The binder covers a mostly loop-built surface of a DUF2442 domain-containing protein from Bacillota, where exposed aromatic side chains lie among acidic and basic ones. It is an 89-residue helical minibinder that meets this surface with its second and third helices.

Target sequence: MYPRPKEVEYINEYKLLVTFDNMEKRIFNAEELLNDKWFVSLKNKGIFKNARIKYKTLEWPNGVDICPDDLYELSKPFIN

Starting binder: SLEEKRRAAATFRASILDVMRRFESGELTVAEAKYFIYDADSAAIRGLGAPREDLRAAERRLTSQLSGGQVDAAEGAEEFIALVRRKAQ

In silico complex, binder last:
């Protein structure tokens, strides 16, 4: 079972900094997902920037979410 | 193996039915139910080796239906269980 998201912060463009429950910080870049009809509404920055964690799952204000395992697999380590 | 796939499908069915009962009883919020469905689906993907896209589509249908009420979600759950069972054959 992959780590679960705990906190999220908007970085820029279509990138979020996600803190996982194992204390990892990873960058999730949603740009390539925007061609998927499930995620296309996230092109709206007012929606995208307001991502939040709700019960171990990343979601946006319009009800779009992403499976926690997919979030971890698609994200990349944040290197300080 | 076929036995491993059948076991994965049976485990998935049990997990989804448990989530639906707990959601219908008010034990789970919508967000909690969605999470446990995601968790069950991730295990099914590993056990079945099935195309991830097919399972994700059914998953999204069910999680969307949870906000629409128990009747819609019960239909989505049955469809998702049936899909996973077909992939185990």
């Amino acid at each position: 079972m992959y780590p679960r998201p705990k906190e999220v912060e908007y970085i820029n463009e279509y990138k979020l900094l996600v803190t996982f429950d194992n204390m990892e910080k990873r960058i999730f870049n949603a740009e390539e997902l925007l061609n998927d009809k499930w995620f296309v509404s996230l092109k709206n920055k007012g929606i995208f920037k307001n991502a939040r964690i709700k019960y171990k799952t990343l979601e946006w204000p319009n009800g779009v979410d992403i499976c926690p395992d997919d979030l971890y697999e698609l994200s990349k380590p944040f290197i300080n | 193996s076929l036995e491993e796939k059948r076991r994965a499908a049976a485990t998935f069915r049990a997990s989804i039915l448990d989530v639906m009962r707990r959601f219908e009883s008010g034990e789970l919020t919508v967000a909690e139910a969605k999470y446990f469905i995601y968790d069950a689906d991730s295990a099914a993907i590993r056990g079945l080796g099935a195309p991830r896209e097919d399972l994700r589509a059914a998953e999204r249908r069910l999680t969307s239906q949870l906000s629409g009420g128990q009747v819609d979600a019960a239909e989505g759950a049955e469809e998702f269980i049936a899909l996973v069972r077909r992939k185990a054959q």

All structures and binding effects described here come from computation, and none has been measured. Each candidate carries several changes to the binder and is compared with the template, the best design up to that point.

## Candidate 1: E32S/Y35L/R52Y

In the starting binder, Glu32 rests on target Tyr55, and Arg52 forms salt bridges with target Asp70 and Glu73. Tyr35 hydrogen-bonds to target Arg4 and packs against it, Tyr55, Lys56 and Pro68. With these changes in place, predicted binding is far weaker than for the template. No reliable pose emerges, plausibly because an aromatic ring, its hydroxyl and a favorable charge disappear together.

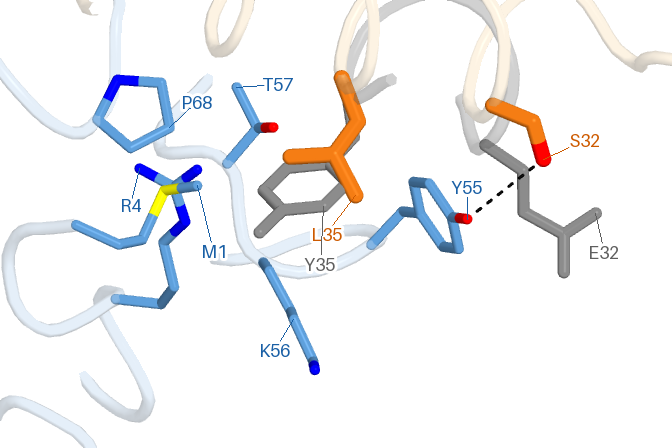
Y35L/E32S near target Arg4, Tyr55, Lys56 and Pro68, with old side chains gray, new ones orange and target residues blue. Only one of the repeated predictions is pictured each time, with dashes for its possible hydrogen bonds; the text counts only contacts that most of the models share.

## Candidate 2: V19I/R60S

Val19, in the first helix, makes no steady target contact. Arg60, in the third, pairs with target Asp36 and lies against target Trp38. Predicted binding goes down. Ser60 still touches the tryptophan, and binder Tyr38 gains contact with target Ile66, but the salt bridge is gone. Serine may be too short to cover this patch well.

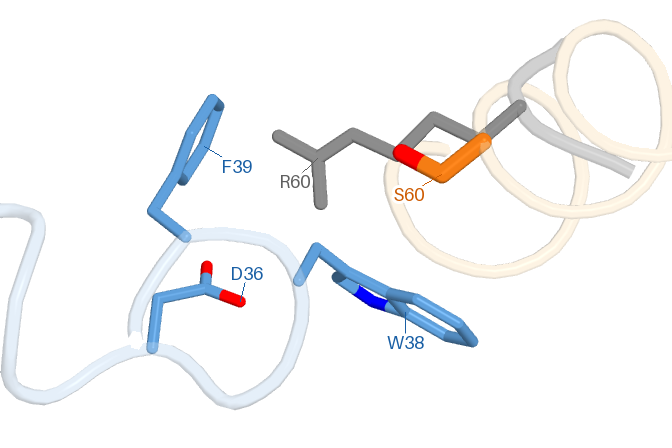
R60S beside target Asp36, Trp38 and Phe39.

## Candidate 3: F36L/R60M

Binder Phe36 packs against target Tyr55, while Arg60 spans target Asp36 and Trp38. Benchmarked against the template, this candidate ranks about equally for predicted binding and is not adopted. Leu36 loses the tyrosine contact, and Met60 keeps only the tryptophan. The salt bridge therefore seems dispensable here, perhaps because methionine preserves arginine's long nonpolar stem.

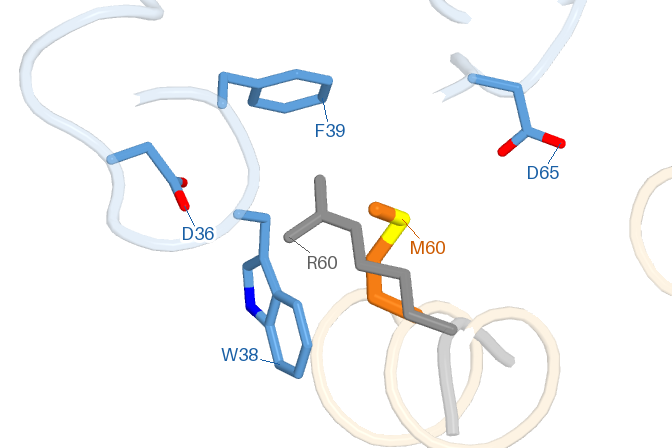
R60M among target Asp36, Trp38, Phe39 and Asp65.

## Candidate 4: E32R/D39E/R86E

Binder Glu32 touches target Tyr55, binder Asp39 pairs with target Arg4, and Arg86, in the fourth helix, has no steady partner. With these changes, predicted binding is stronger, and the candidate becomes the template. Arg32 stays on Tyr55, Glu39 trades the salt bridge for packing on target Met1, and Glu86 remains unengaged. Binder Arg52 loses its bridge to target Glu73. Arginine's flat, charged tip may suit the tyrosine ring, but no single change can be credited.

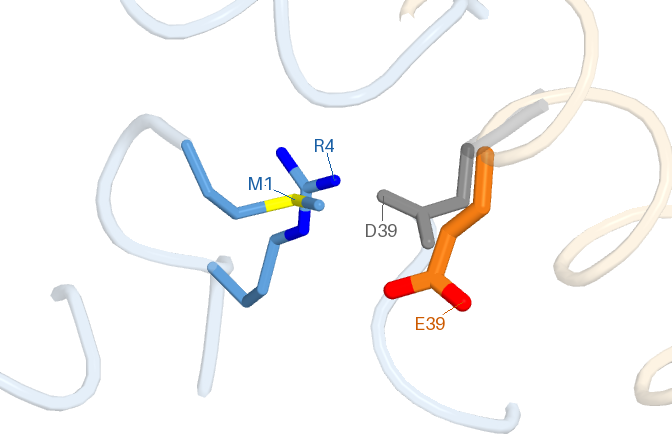
D39E next to target Met1 and Arg4.

## Candidate 5: R60S/S67V

Arg60 holds target Asp36 and Trp38, whereas Ser67, on the same helix, has no lasting target contact. Predicted binding drops sharply, and the complex has no dependable pose. Shortening position 60 probably costs something again, and valine, a poor helix former, may add to the loss.

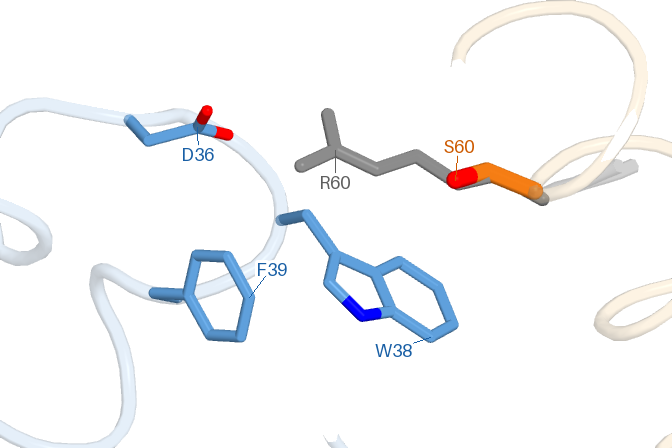
R60S with target Asp36, Trp38 and Phe39.

## Candidate 6: E3R/F36H/R61Q

Of these binder residues, only Phe36 steadily touches the target, at Tyr55. Against the template, the candidate ranks far lower for predicted binding. None of the new side chains holds a contact, although binder Arg52 regains target Glu73. Leucine also gave up Tyr55, without a net penalty, so that lost contact does not readily explain the drop.

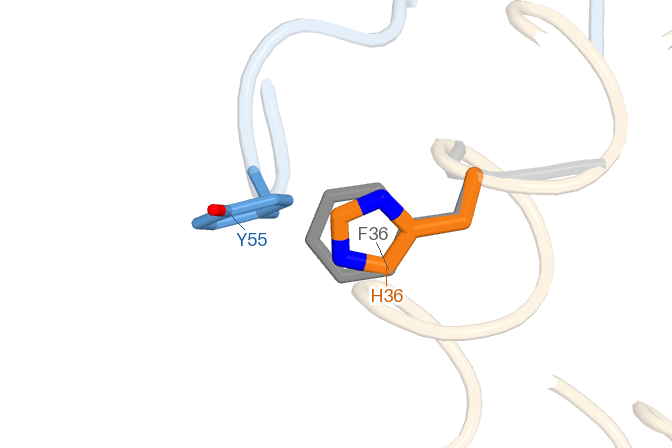
F36H beside target Tyr55.

## Candidate 7: A44L/R60S/R61Q

Ala44 and Arg61 have no regular target partners, while Arg60 engages target Asp36 and Trp38. With the changes in place, binding is predicted to be much weaker. Leu44 finds no partner, Ser60 keeps only the tryptophan, and Gln61 grazes it. Binder Lys34 gains a hydrogen bond to the target's Gly63 backbone and packs on its Asp65. Serine at 60, common to several weaker candidates, is a likely contributor.

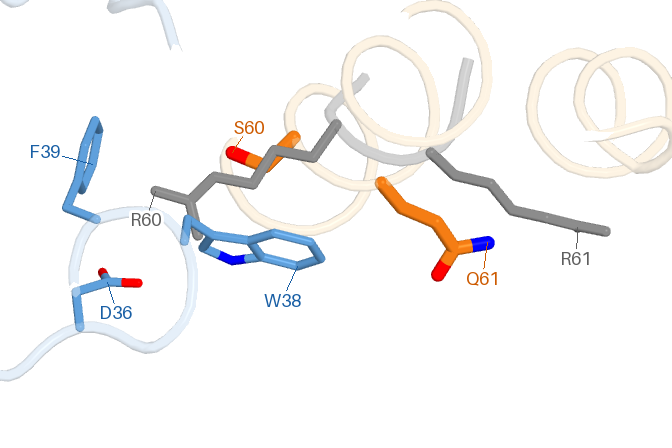
R60S/R61Q near target Asp36, Trp38 and Phe39.

## Candidate 8: A31Y/R32H

These neighbors on the second helix rest on the target's Lys54 and Tyr55, respectively. Computed binding goes down. Tyr31 keeps Lys54 and reaches target Glu59, His32 stays on Tyr55, and binder Arg52 recovers target Glu73. The contacts show no obvious defect, though the larger ring at 31 may crowd the site, or histidine may suit Tyr55 less than arginine does.

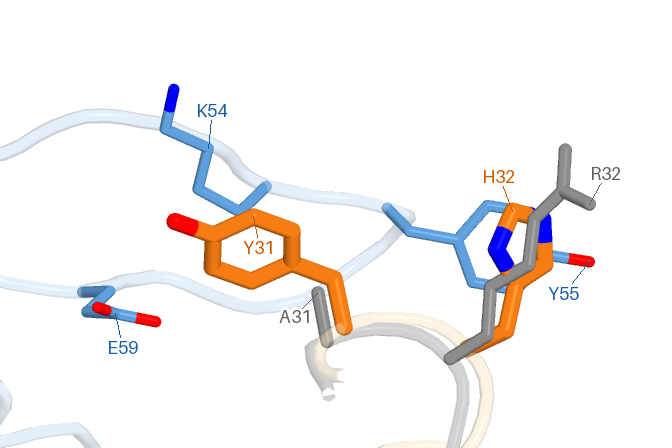
A31Y/R32H against target Lys54, Tyr55 and Glu59.

## Candidate 9: Y35W/Y38F/E39L

Binder Tyr35 hydrogen-bonds to target Arg4, and Glu39 touches target Met1. Binder Tyr38 hydrogen-bonds to target Asp65 while packing on it, Cys67 and Pro68. The candidate ranks far below the template in predicted binding and has no credible pose. Both aromatic replacements lack a hydroxyl, suggesting that ring surface alone is insufficient, although Leu39 may share responsibility.

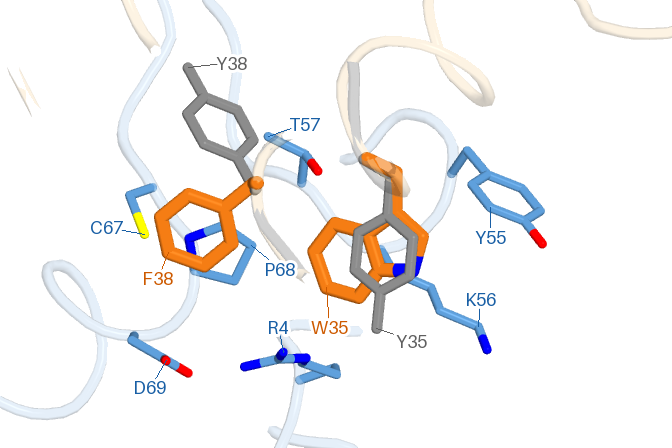
Y35W/Y38F laid onto the template's pose, near target Arg4, Tyr55, Cys67 and Pro68.

## Candidate 10: E39H/R52H/R60M

In the template, Glu39 touches target Met1, Arg52 bridges target Asp69 and Asp70, and Arg60 meets target Asp36 and Trp38. With these changes, modelled binding is far weaker and the pose uncertain. Methionine at 60 was tolerated earlier, so suspicion falls on the histidines or the combination. Short and mostly neutral, His52 would poorly replace arginine beside the target's acids.

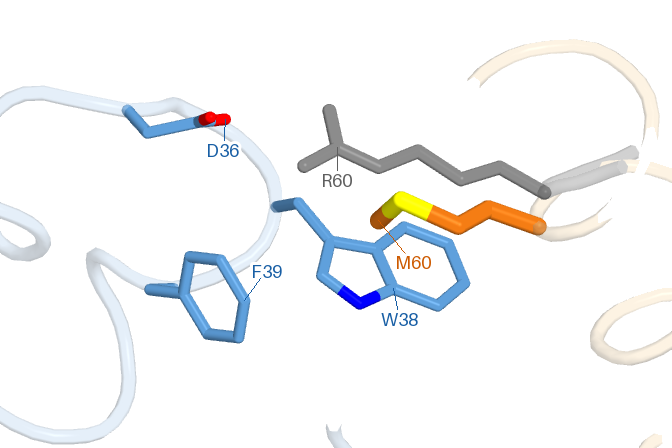
R60M superposed on the template's pose, beside target Asp36, Trp38 and Phe39.

## Candidate 11: Y35H/R46P/R60Q

Tyr35 sits among the target's Arg4, Tyr55, Lys56 and Pro68, Arg46 brushes its Asp69, and Arg60 engages its Asp36 and Trp38. Predicted binding falls steeply, with no trustworthy pose. Histidine offers less ring surface than tyrosine, glutamine removes a charge, and proline may distort the second helix. Any of these could contribute.

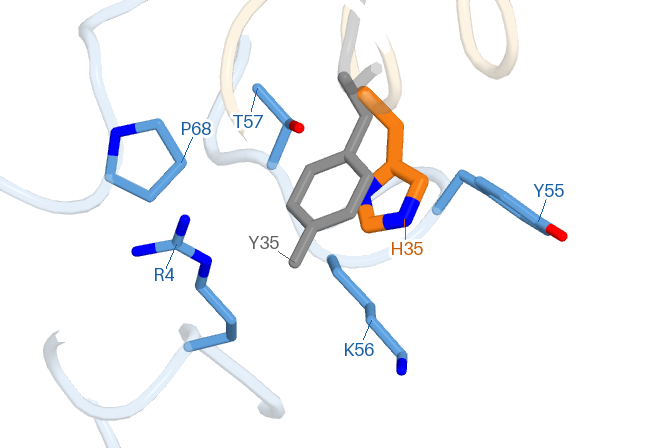
Y35H among target Arg4, Tyr55, Lys56 and Pro68.

## Candidate 12: A31M/E39D/R46D

Ala31 packs on target Lys54, Glu39 rests on target Met1, and Arg46 lightly touches target Asp69. Compared with the template, this candidate ranks much lower for predicted binding. Met31 shifts to target Thr57 and Glu59. Asp39 keeps Met1 and restores the bridge to target Arg4, while Asp46 only skims Met1. Placing a negative charge near the target's acidic helix may outweigh the recovered bridge.

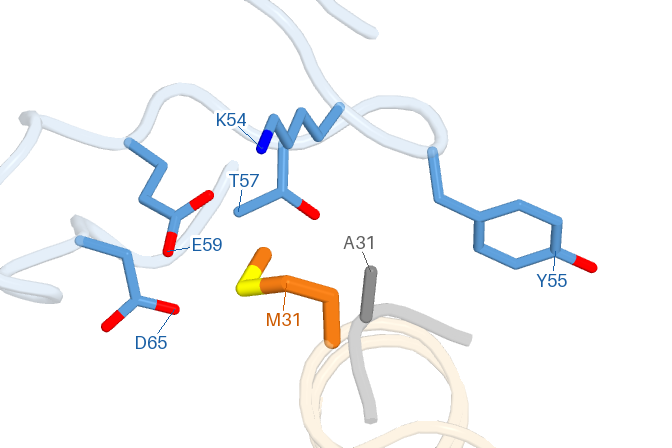
A31M near target Lys54, Thr57 and Glu59.

## Candidate 13: R32Y/Y38F/R60Y

Arg32 lies on target Tyr55, binder Tyr38 hydrogen-bonds to target Asp65, and Arg60 spans target Asp36 and Trp38. With these changes, expected binding is far weaker. Tyr32 and Phe38 keep packing, but the Asp65 hydrogen bond vanishes. Tyr60 loses Asp36, packs on the target's Trp38, Phe39 and Ile66, and hydrogen-bonds to its Asp70 and Cys67 backbone. Binder Tyr35 stops packing on target Arg4, which now pairs with binder Glu39. The added contacts apparently cannot repay the lost hydroxyl and charges.

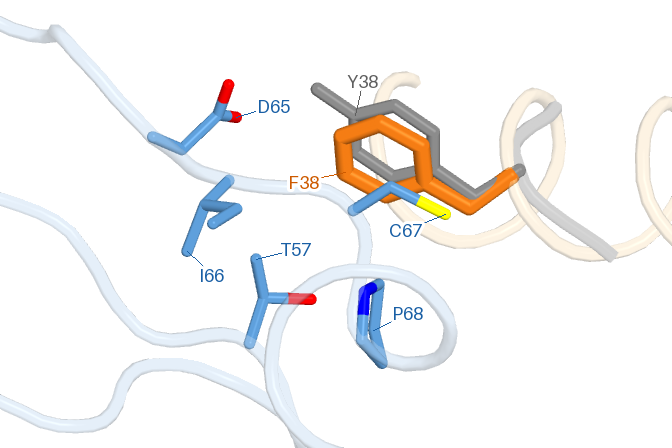
Y38F against target Thr57, Asp65, Cys67 and Pro68.

## Candidate 14: R32H/Y38W/S64K

Arg32 touches target Tyr55, binder Tyr38 sits on target Asp65, Cys67 and Pro68, and Ser64 meets target Trp38. Predicted binding goes down substantially. His32 and Lys64 retain those partners, and binder Glu39 pairs with target Arg4. The binder's new tryptophan adds target Thr57 but makes no hydrogen bond to Asp65. Its bulk may also displace binder Tyr35, which loses target Pro68.

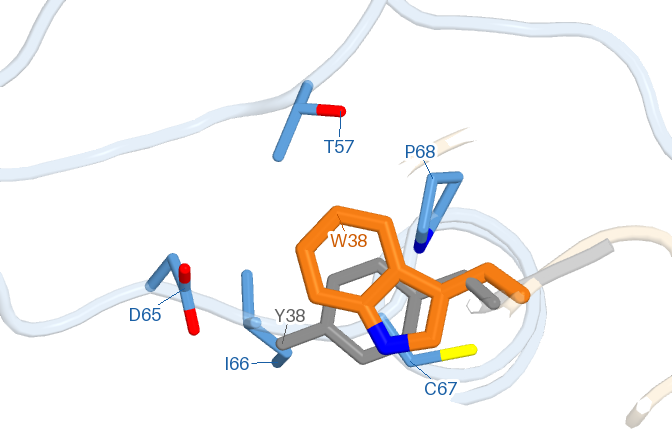
Y38W against target Thr57, Asp65, Cys67 and Pro68.

## Candidate 15: R32F/Y38Q/T63K

Arg32 rests on target Tyr55, binder Tyr38 bonds to target Asp65, and Thr63 grazes target Trp38. Benchmarked against the template, the candidate ranks far lower in predicted binding, without a convincing pose. Glutamine can donate a hydrogen bond but lacks a ring to cover target Cys67 and Pro68, so position 38 may need both features.

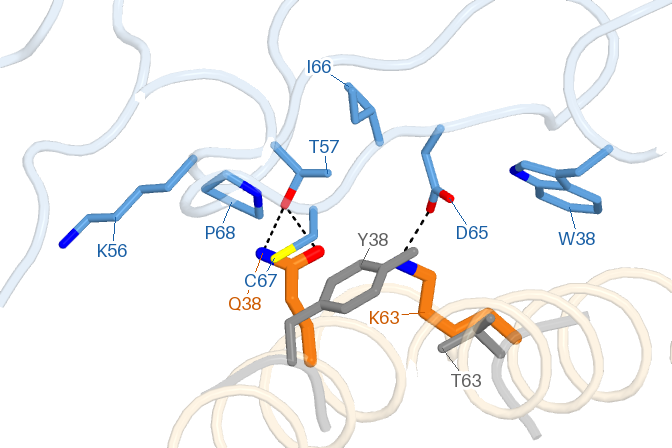
Y38Q/T63K near target Trp38, Asp65, Cys67 and Pro68.

## Candidate 16: D41Q/R61Q

Neither Asp41, in the second helix, nor Arg61, in the third, steadily contacts the target. With these changes, predicted binding is far stronger, and this candidate becomes the template. Gln41 just reaches target Cys67, Gln61 has no partner, and binder Arg52 regains target Glu73. Removing a negative charge near the target's acidic stretch may relieve repulsion. R61Q also appeared in much weaker candidates, which points toward D41Q without isolating it.

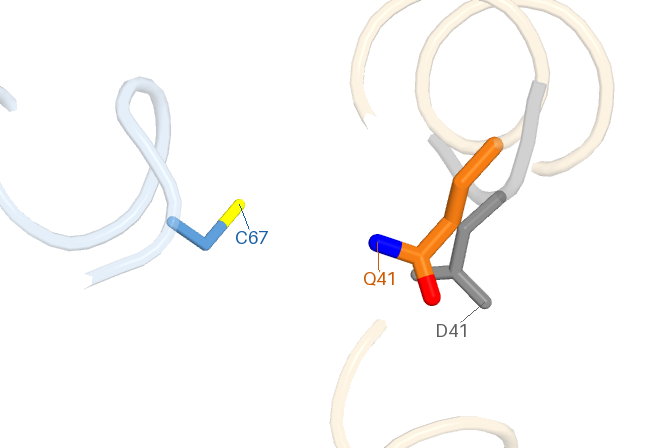
D41Q beside target Cys67.

## Candidate 17: Y38E/R60K

Binder Tyr38 hydrogen-bonds to target Asp65 and covers Cys67 and Pro68, while Arg60 holds target Asp36 and Trp38. Computed binding drops heavily, and no reliable pose is found. Lysine preserves the charge at 60, so the likelier cause is glutamate, which removes the ring and would face Asp65 with a like charge.

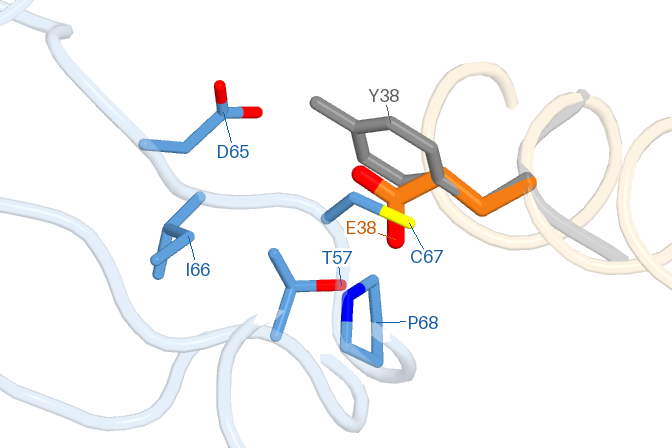
Y38E laid onto the template's pose, near target Asp65, Cys67 and Pro68.

## Candidate 18: Y38F/R52F/R60M

Binder Tyr38 bonds to target Asp65, Arg52 pairs with target Asp70 and Glu73, and Arg60 pairs with target Asp36. The candidate ranks far beneath the template for predicted binding, and its placement is uncertain. Each change puts a nonpolar group where a polar one met a carboxylate, probably leaving these target acids without partners.

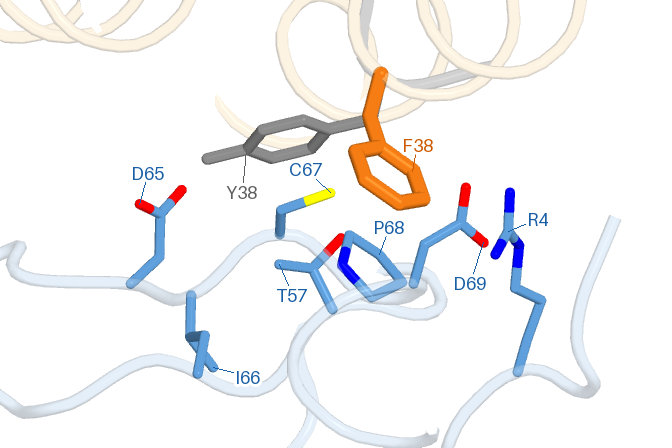
Y38F superposed on the template's pose, by target Asp65, Cys67 and Pro68.

## Candidate 19: A31S/Y35W/E39D

Ala31 touches target Lys54, Tyr35 sits among the target's Arg4, Tyr55, Lys56 and Pro68, and Glu39 rests on its Met1. With these changes, predicted binding is much weaker. Ser31 hydrogen-bonds to target Glu59, Trp35 packs only on target Lys56 and Thr57, and Asp39 merely brushes Arg4. Binder Lys34 loses its bridge to Glu59, and binder Phe36 leaves Tyr55. The larger ring plausibly unsettles this part of the helix.

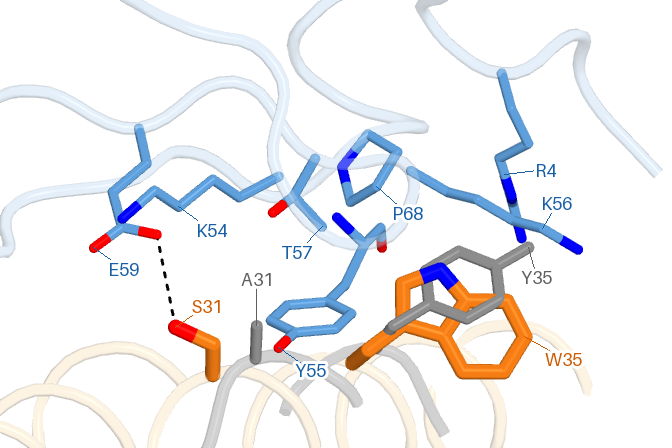
Y35W/A31S near target Arg4, Tyr55, Lys56, Thr57 and Glu59.

## The resulting design

The best design is candidate 16, which carries E32R/D39E/D41Q/R61Q/R86E. Its predicted binding is far stronger than that of the starting binder, and its interface is modelled with confidence.

Final binder: SLEEKRRAAATFRASILDVMRRFESGELTVARAKYFIYEAQSAAIRGLGAPREDLRAAERQLTSQLSGGQVDAAEGAEEFIALVREKAQ

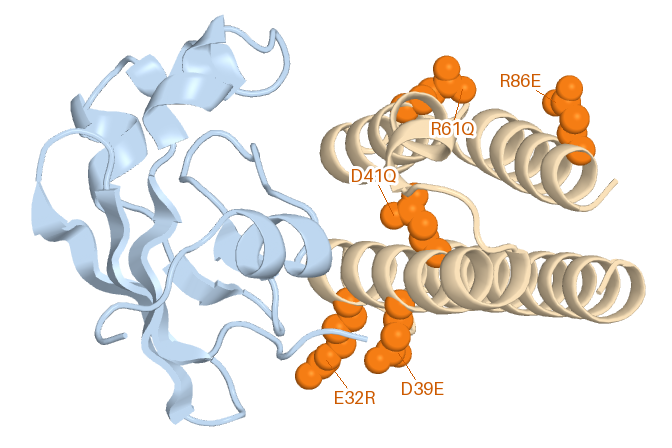
The final complex, with the target pale blue, the binder pale orange and side chains that differ from the start as orange spheres.

## What the target wants

The predictions favor tyrosines at binder positions 35 and 38, each combining ring packing around target Pro68 with a hydrogen bond, to target Arg4 and Asp65 respectively. Every candidate replacing either fares far worse, though always with other changes alongside.

Around this pair, they favor positive side chains facing the target's acids: Arg52 at Asp70 and Glu73, Arg56 at Asp70, and Lys34 at Glu59 and Asp65. Binder Ser42 adds a hydrogen bond to target Asp69. Position 60 appears to need a long side chain against target Trp38, with arginine the safest choice and methionine tolerated in one setting. The best design also keeps a small Ala31, places Arg32 and Phe36 on target Tyr55 and Glu39 on target Met1, and has neutral glutamine at 41.

The predictions argue against serine at binder position 60, uncharged replacements at 52, proline in the second helix, and acids at 38, 46 and probably 41. Extra bulk or an added salt bridge is no assurance of better predicted binding, particularly when either binder tyrosine loses its hold.